# Mutational analysis of a nanobody designed against a *Ferrovibrio* response regulator

The target is a response regulator from *Ferrovibrio*.

Target sequence: MPHTHMMMLAAQQPPKAAVVLVVEDDDLVRLMTVDYLESCGYLVLEADNAAKARAWFERQAIDLMFTDVQMPGDMDGIALAEWARANHPTVPVIVTSGVASELARYAAGLMMAKPYDLDAVHARIQAALGKRILPSG

Starting nanobody, numbered sequentially rather than by an antibody scheme: QVKLEESGGGLVQAGGSLRLSCAASGSTFNIFSMGWFRQAPGKEREFVADIVPKWDITYYADSVKGRFTIYRDNYKNTVYLQMNSLKPEDTAVYYCNAFDEKTAEDYWGQGTQVTVSS

Here is the predicted structure of the unmutated complex.
């Protein structure tokens, strides 16, 4: 079956890779998340605070934002998600936190409770993008 | 530290073309998102185009889509803006920008004047 799989992969043109913005203030967590999502085939932009994330929206087309709640600066991740909803309503936002009260504050969108595996992040991103784009299936 | 030096501006008739260049020197050119902004007299600076280094993905302001093309030459550490079908509304000082993902600071050139006559 390896020859058949190789021919099928060579004959298929993947959809244009989705641009995912990862917003995370912890350098190691951000590096691991970005590295994993790039290995899944996403084009990943990164920001370590909400101001940098908002700057990305000005200068690039973003298909999905994945943000932690806890961040230093002028906005936390929930405030950032609300900003994105108001200013870029077609972009799904996934918010993640290990604190139940933070997850309860963000009732309007997609949330992921910590702890989670990175493959669960990938699956959740695919599901959120599928609501905008038909699944490749 | 990154230094940006724009060139290629000038006077051109409507419908004409210009290519702006922005040569980067200093740290690592390859890690910055490079972009162009412009400012017409009495107006706020506005976004024109951006290119991300990892994948050369581009994004354009609606007002320039289909007429302007941003691209980079990593050998020369230079980003270009090819401007075709120029209109008098494109008249502005054009600024090159290097956007650093890892710090709060952006880097800006001094600007190059583009004037489009009717």
């Amino acid at each position: 079956m390896p020859h058949t799989h190789m021919m099928m992969l060579a004959a298929q043109q993947p959809p244009k890779a989705a641009v995912v913005l990862v917003v995370e203030d912890d350098d190691l967590v951000r590096l691991m998340t970005v590295d994993y999502l790039e290995s899944c085939g996403y084009l990943v932009l990164e920001a370590d605070n909400a101001a940098k994330a908002r700057a990305w929206f000005e200068r690039q087309a973003i298909d999905l934002m994945f943000t932690d709640v806890q961040m230093p600066g002028d906005m936390d991740g929930i405030a950032l998600a609300e900003w994105a909803r108001a200013n870029h309503p077609t972009v799904p936002v996934i918010v993640t936190s290990g604190v139940a009260s933070e997850l309860a504050r963000y009732a309007a969108g997609l949330m992921m409770a910590k702890p989670y595996d990175l493959d669960a992040v990938h699956a959740r991103i695919q599901a959120a993008l599928g609501k905008r784009i038909l699944p490749s299936g | 530290q990154v230094k940006l030096e724009e060139s290629g501006g000038g006077l051109v008739q409507a419908g004409g073309s210009l290519r702006l260049s922005c040569a980067a020197s200093g740290s690592t050119f390859n890690i910055f998102s490079m972009g162009w902004f412009r400012q017409a007299p009495g107006k706020e600076r506005e976004f024109v185009a951006d290119i991300v280094p990892k994948w050369d993905i581009t994004y354009y302001a609606d007002s320039v889509k289909g007429r302007f093309t941003i691209y980079r030459d990593n050998y020369k550490n230079t980003v270009y803006l090819q401007m075709n079908s120029l209109k008098p509304e494109d008249t502005a000082v054009y600024y090159c920008n290097a956007f650093d993902e890892k710090t709060a600071e952006d880097y800006w050139g001094q600007g190059t004047q583009v004037t489009v006559s009717s």

All structures and binding outcomes described here are computed, and none is measured.

## Round 1

The starting design is the first working design. A variant carrying Tyr59→Arg, Phe99→Trp and Asp106→Leu is compared with it, and its predicted binding is far worse.

In the starting binder, Tyr59 of CDR2 lies against target Arg59, Gln60 and Ala61. In CDR3, Phe99 covers the target's helical residues Lys52, Ala55, Trp56 and Arg59, while Asp106 only grazes target Lys52. The variant cannot be placed reliably on the target. Repulsion between the arginines or crowding by tryptophan could contribute, but this round does not separate the three mutations. None is kept.

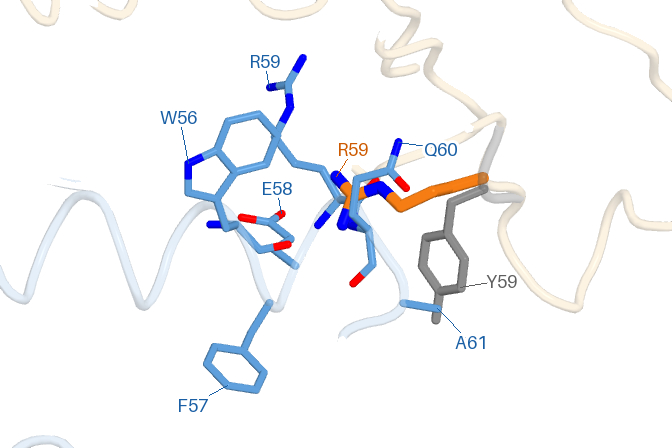
Tyr59→Arg is overlaid on the earlier pose, with the old side chain in gray, the new one in orange and target residues, including Arg59, Gln60 and Ala61, in blue. Only one of the repeated predictions is pictured each time, with dashes for its possible hydrogen bonds; the discussion ignores those that don't recur across predictions.

## Round 2

The Val52→Thr variant is predicted to bind the target far worse than the working design.

Binder Val52, in CDR2, rests against target Leu45, Trp56 and Gln60, and no dependable binding mode emerges once it is replaced. Threonine has nearly the shape of valine but exchanges a methyl group for a hydroxyl. This largely nonpolar site probably offers too little to repay stripping water from that hydroxyl. Valine stays.

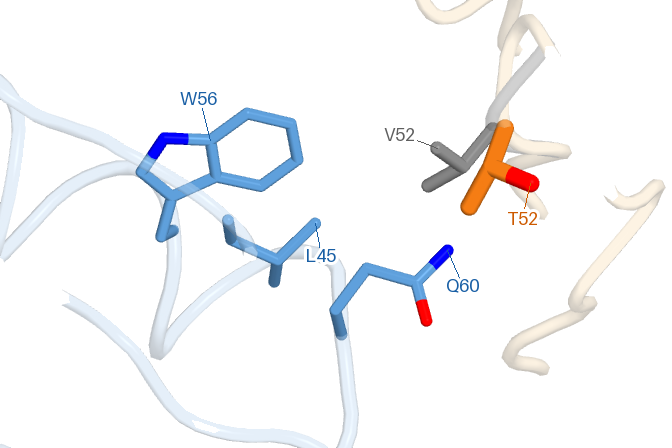
Val52→Thr is superimposed on the earlier pose beside target Leu45, Trp56 and Gln60.

## Round 3

Together, the CDR3 mutations Phe99→Ala, Asp100→Ser and Lys102→Gly improve predicted binding.

Ala99 gives up the ring's broad packing and only brushes target Lys52 and Arg59. Ser100 keeps the backbone hydrogen bond to target Lys52. Position 102 remains peripheral: lysine skims target Asp48, and glycine skims Glu46, Asp48 and Lys52. Elsewhere, binder Phe32 gains packing against target Leu45 and Trp56, while binder Val52 and Ile57 lose their respective contacts with target Leu45 and Leu43.

A more flexible loop, or the removal of an aspartate near an acidic patch, may let the binder settle better, although no single mutation can be credited. All three enter the working design.

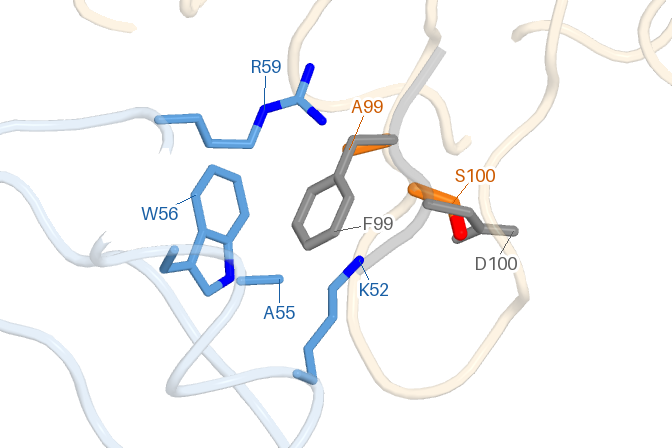
Phe99→Ala and Asp100→Ser are shown with target Lys52, Ala55, Trp56 and Arg59.

## Round 4

This round tests the binder carrying Ala104→Met, which falls far short of the working design in modelled binding.

Ala104, in CDR3, makes marginal contact with target Lys52. Methionine instead reaches toward target Asp48 and Asn49 and meets them only lightly. A long nonpolar side chain seems a poor match for these polar residues, but such slight contacts do not explain the size of the loss. Alanine is retained.

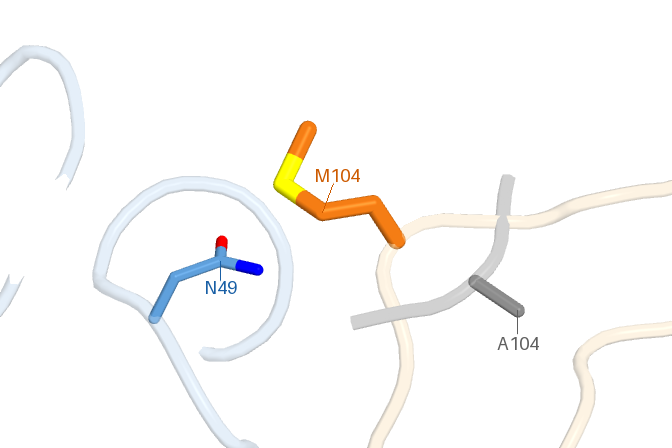
Ala104→Met is shown near target Asn49, with the previous binder overlaid on the new pose.

## Round 5

Where Ser33→Asn, Gly35→Arg and Thr58→His are made, the binder's computed affinity drops sharply.

In CDR1, Ser33 sits against target Trp56 and Gly35 lies just within reach of target Arg59. Thr58, in CDR2, grazes target Gln60. The variant has no trustworthy placement. All three mutations add bulk, and Arg35 could bring a positive charge close to target Arg59, but their individual effects are unresolved. The set is discarded.

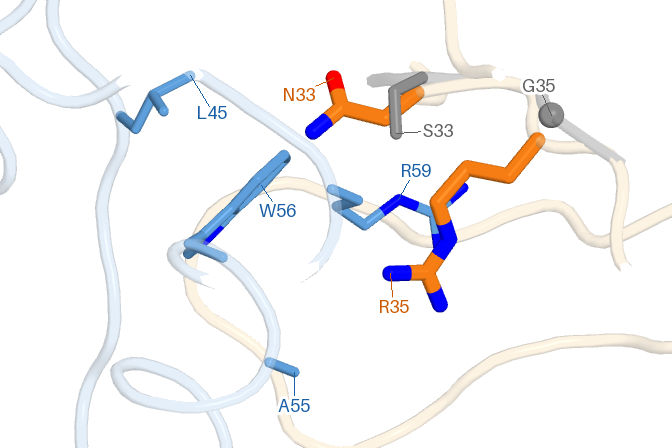
Gly35→Arg and Ser33→Asn are laid over the earlier pose near target Leu45, Ala55, Trp56 and Arg59.

## Round 6

The model indicates that Ser33→Thr, Val52→Ile and Ser100→Asp together greatly weaken the interface.

In the working design, binder Ser33 and Val52 both contact target Trp56, Val52 also meets target Gln60, and binder Ser100 forms a backbone hydrogen bond with target Lys52. The variant's contacts are too uncertain to describe. Threonine and isoleucine each add a carbon beside the same tryptophan and may crowd it, although the return of aspartate at position 100 could also matter. The working design is unchanged.

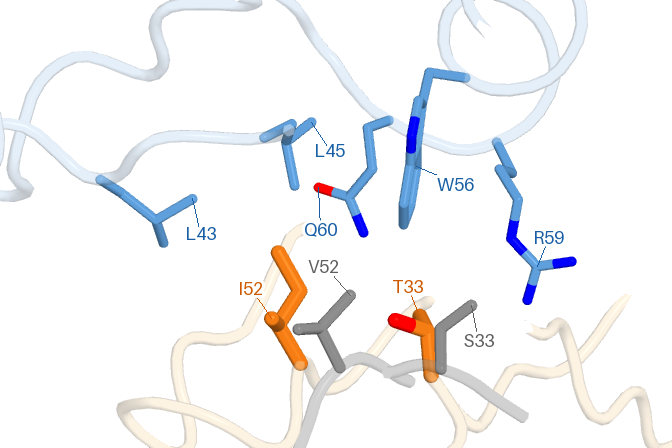
Val52→Ile and Ser33→Thr appear with target Leu43, Leu45, Trp56, Arg59 and Gln60.

## Round 7

The Tyr59→Gln variant is assessed against the working design, and its predicted binding is worse.

Glutamine preserves the packing against target Arg59 and Gln60 but loses the contact that tyrosine makes with Ala61. A narrow, flexible side chain probably covers this junction of helix and loop less completely than a flat ring does. Tyrosine is kept.

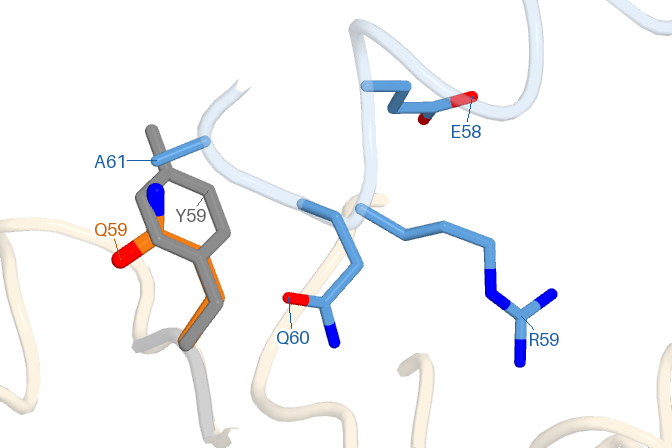
Tyr59→Gln is shown beside target Glu58, Arg59, Gln60 and Ala61.

## Round 8

The Asp50→Glu variant is expected to bind the target far more weakly than the working design.

Binder Asp50, in CDR2, lies against target Arg59, forms a salt bridge with it and hydrogen-bonds to target Gln60. With glutamate, no well-defined complex is obtained. Because the charge is conserved, the loss points to geometry: an extra methylene may carry the carboxylate past the spot where it can engage both partners. Aspartate remains.

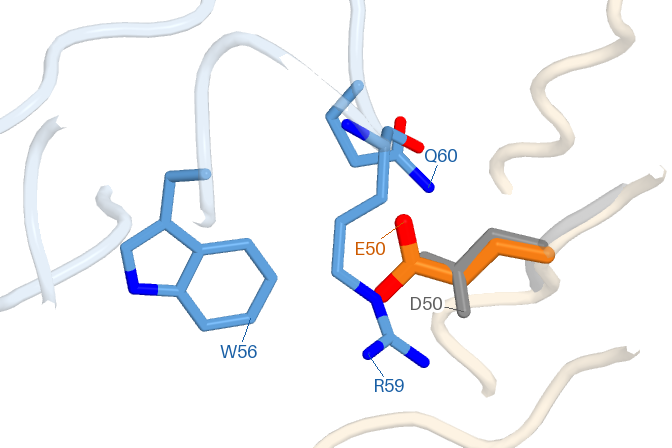
Asp50→Glu is overlaid on the earlier pose with target Trp56, Arg59 and Gln60.

## Round 9

Tyr59→His severely weakens predicted binding.

Tyrosine spans target Arg59, Gln60 and Ala61, whereas the histidine variant has no reliable orientation on the target. An aromatic ring alone therefore appears insufficient. The smaller, more polar imidazole may be a poorer packing surface for this stretch, and the mutation is dropped.

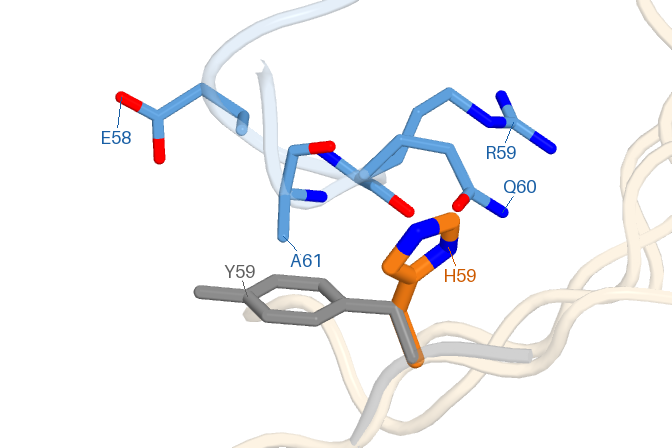
Tyr59→His is superimposed on the earlier pose near target Glu58, Arg59, Gln60 and Ala61.

## Round 10

Here the binder carries Tyr59→Arg alone, and it underperforms the working design by a wide margin in computed binding.

No convincing arrangement replaces the tyrosine's contacts with target Arg59, Gln60 and Ala61. This mutation, bundled with others in round 1, is thus harmful by itself in the present background. Repulsion from target Arg59 may add to the penalty, but glutamine and histidine also fare poorly, so loss of tyrosine's packing is the likelier common cause. Arginine is not adopted.

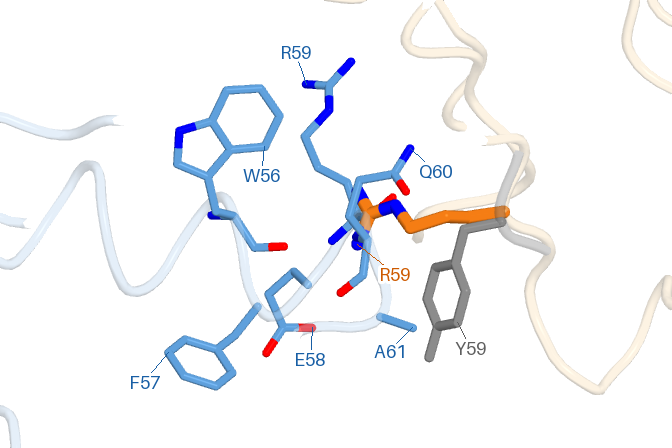
Tyr59→Arg is laid over the earlier pose alongside target residues Trp56 through Ala61.

## Round 11

With Gly102→Asp, the binder's predicted affinity falls steeply.

Gly102 lightly touches target Glu46, Asp48 and Lys52, and the variant cannot be positioned with confidence. Aspartate would bring a negative charge toward the target's carboxylates, making repulsion a reasonable explanation. Lost backbone freedom in CDR3 could also contribute. Glycine stays.

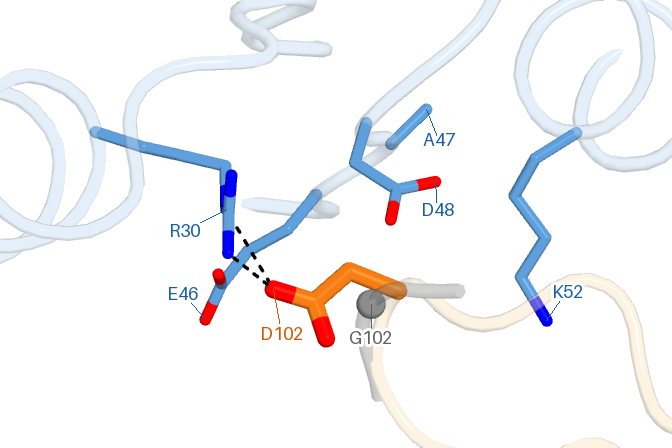
Gly102→Asp is shown with target Arg30, Glu46, Ala47, Asp48 and Lys52.

## Round 12

According to the model, Trp55→Tyr strengthens the interface with the target.

In the working design, Trp55 of CDR2 leans on target Glu38 and Leu43. Tyrosine packs along the target strand at Leu43 and Val44, and it forms hydrogen bonds to Glu38 and the backbone of Val44. Binder Phe47, in the framework, also gains contact with target Glu58.

The benefit plausibly comes from keeping an aromatic surface while adding a hydroxyl that can both donate and accept hydrogen bonds. Tyr55 joins the working design.

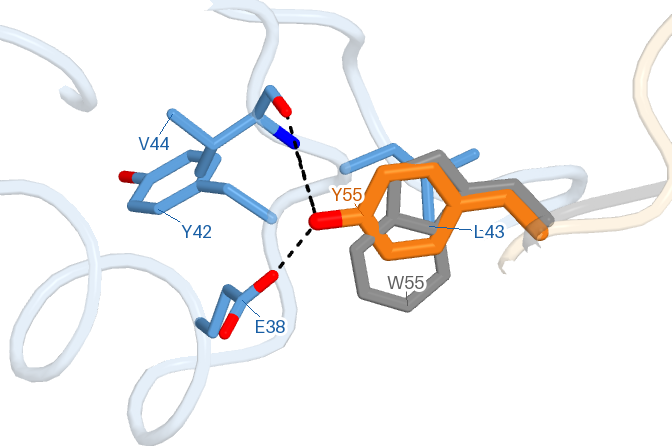
Trp55→Tyr appears beside target Glu38, Tyr42, Leu43 and Val44.

## Round 13

Tyr59→Gln is now evaluated against the working design that contains Tyr55, and its modelled binding is judged far worse.

As in round 7, glutamine holds on to target Arg59 and Gln60 but no longer covers Ala61. The gain at binder position 55 evidently does not make Tyr59 dispensable. These contacts do not show why the penalty is larger here. The mutation is again rejected.

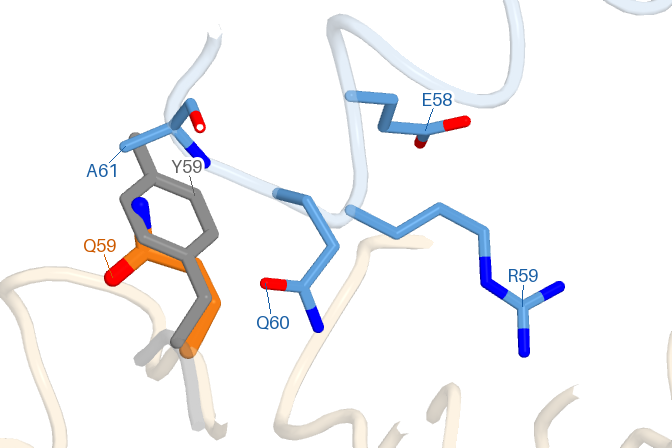
Tyr59→Gln is drawn with target Glu58, Arg59, Gln60 and Ala61.

## Round 14

The Tyr59→Asn variant is predicted to bind far less well than the working design.

Its position on the target is uncertain, so no new contacts can be assigned. Asparagine carries the same amide as glutamine on a shorter side chain, and is presumably no better able to reproduce tyrosine's coverage of target Arg59, Gln60 and Ala61. The binder keeps Tyr59.

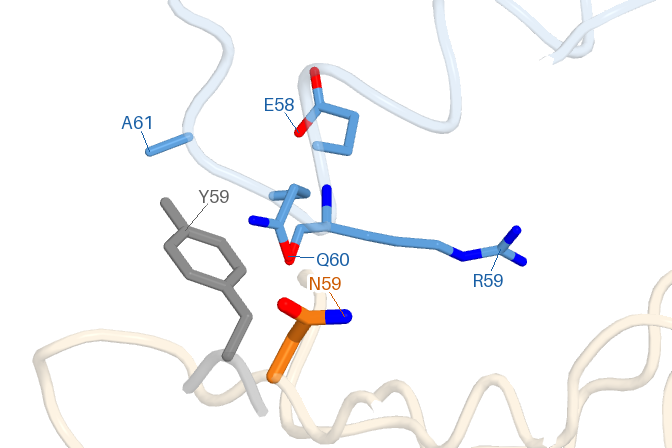
Tyr59→Asn is overlaid on the earlier pose next to target Glu58, Arg59, Gln60 and Ala61.

## Round 15

Ala99→Phe improves computed binding over the working design.

Where alanine only brushes target Lys52 and Arg59, the restored ring lies along the helix against Lys52, Ala55, Trp56 and Arg59. Binder Val52 gains packing with target Leu45 and Trp56, and binder Phe32 trades target Leu45 for Glu46. A salt bridge between binder Asp106 and target Arg59 is lost, but the added packing apparently outweighs it.

Phe99 is carried forward. The result suggests that the gain in round 3 comes from Ser100, Gly102 or both, although Tyr55 has since changed the background.

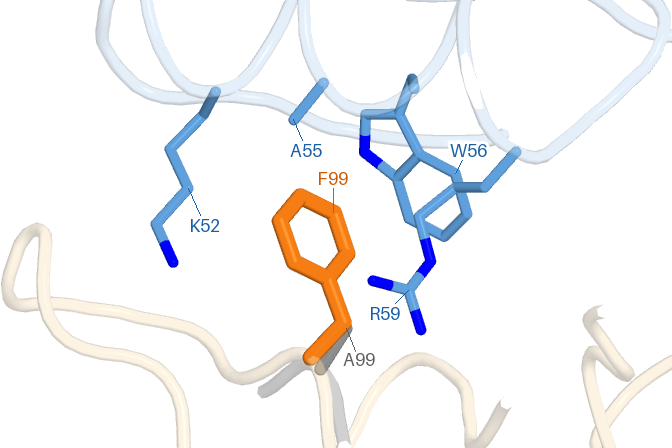
Ala99→Phe is shown against target Lys52, Ala55, Trp56 and Arg59.

## Final design and target preferences

The best design is that of round 15. It differs from the start by Trp55→Tyr, Asp100→Ser and Lys102→Gly, and it is predicted to bind far better, with a confidently modelled interface.

Final sequence: QVKLEESGGGLVQAGGSLRLSCAASGSTFNIFSMGWFRQAPGKEREFVADIVPKYDITYYADSVKGRFTIYRDNYKNTVYLQMNSLKPEDTAVYYCNAFSEGTAEDYWGQGTQVTVSS

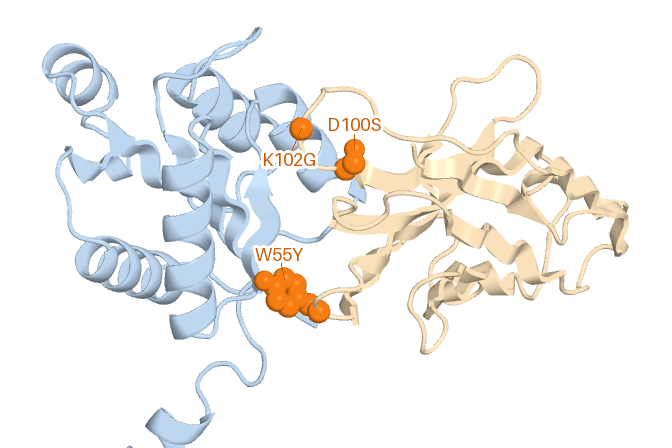
The final complex is shown with the target in pale blue, the binder in pale orange and the side chains that differ from the start as orange spheres.

The predictions favor a binder that fits closely around target Trp56, Arg59 and Gln60. Binder Phe32, Ser33, Val52 and Phe99 surround the tryptophan, with a compact nonpolar side chain preferred at position 52 and a phenyl ring at 99. Binder Asp50 supplies a short carboxylate to target Arg59 and Gln60, and binder Tyr59 covers the same residues and Ala61 better than any replacement tried. Binder Phe47 and Asn97 also engage the arginine but are untested.

Toward the edges, the predictions favor tyrosine at binder position 55, where it combines packing with hydrogen bonds and shares target Glu38 with the salt-bridging binder Lys54. Small, uncharged residues at positions 100 and 102 are favored as a pair.

They disfavor lengthening binder Asp50, placing a hydroxyl at position 52, replacing Tyr59, and introducing aspartate at 102 or methionine at 104. Added bulk at positions 33, 35 and 52 also looks unfavorable, although that evidence comes only from combined mutations.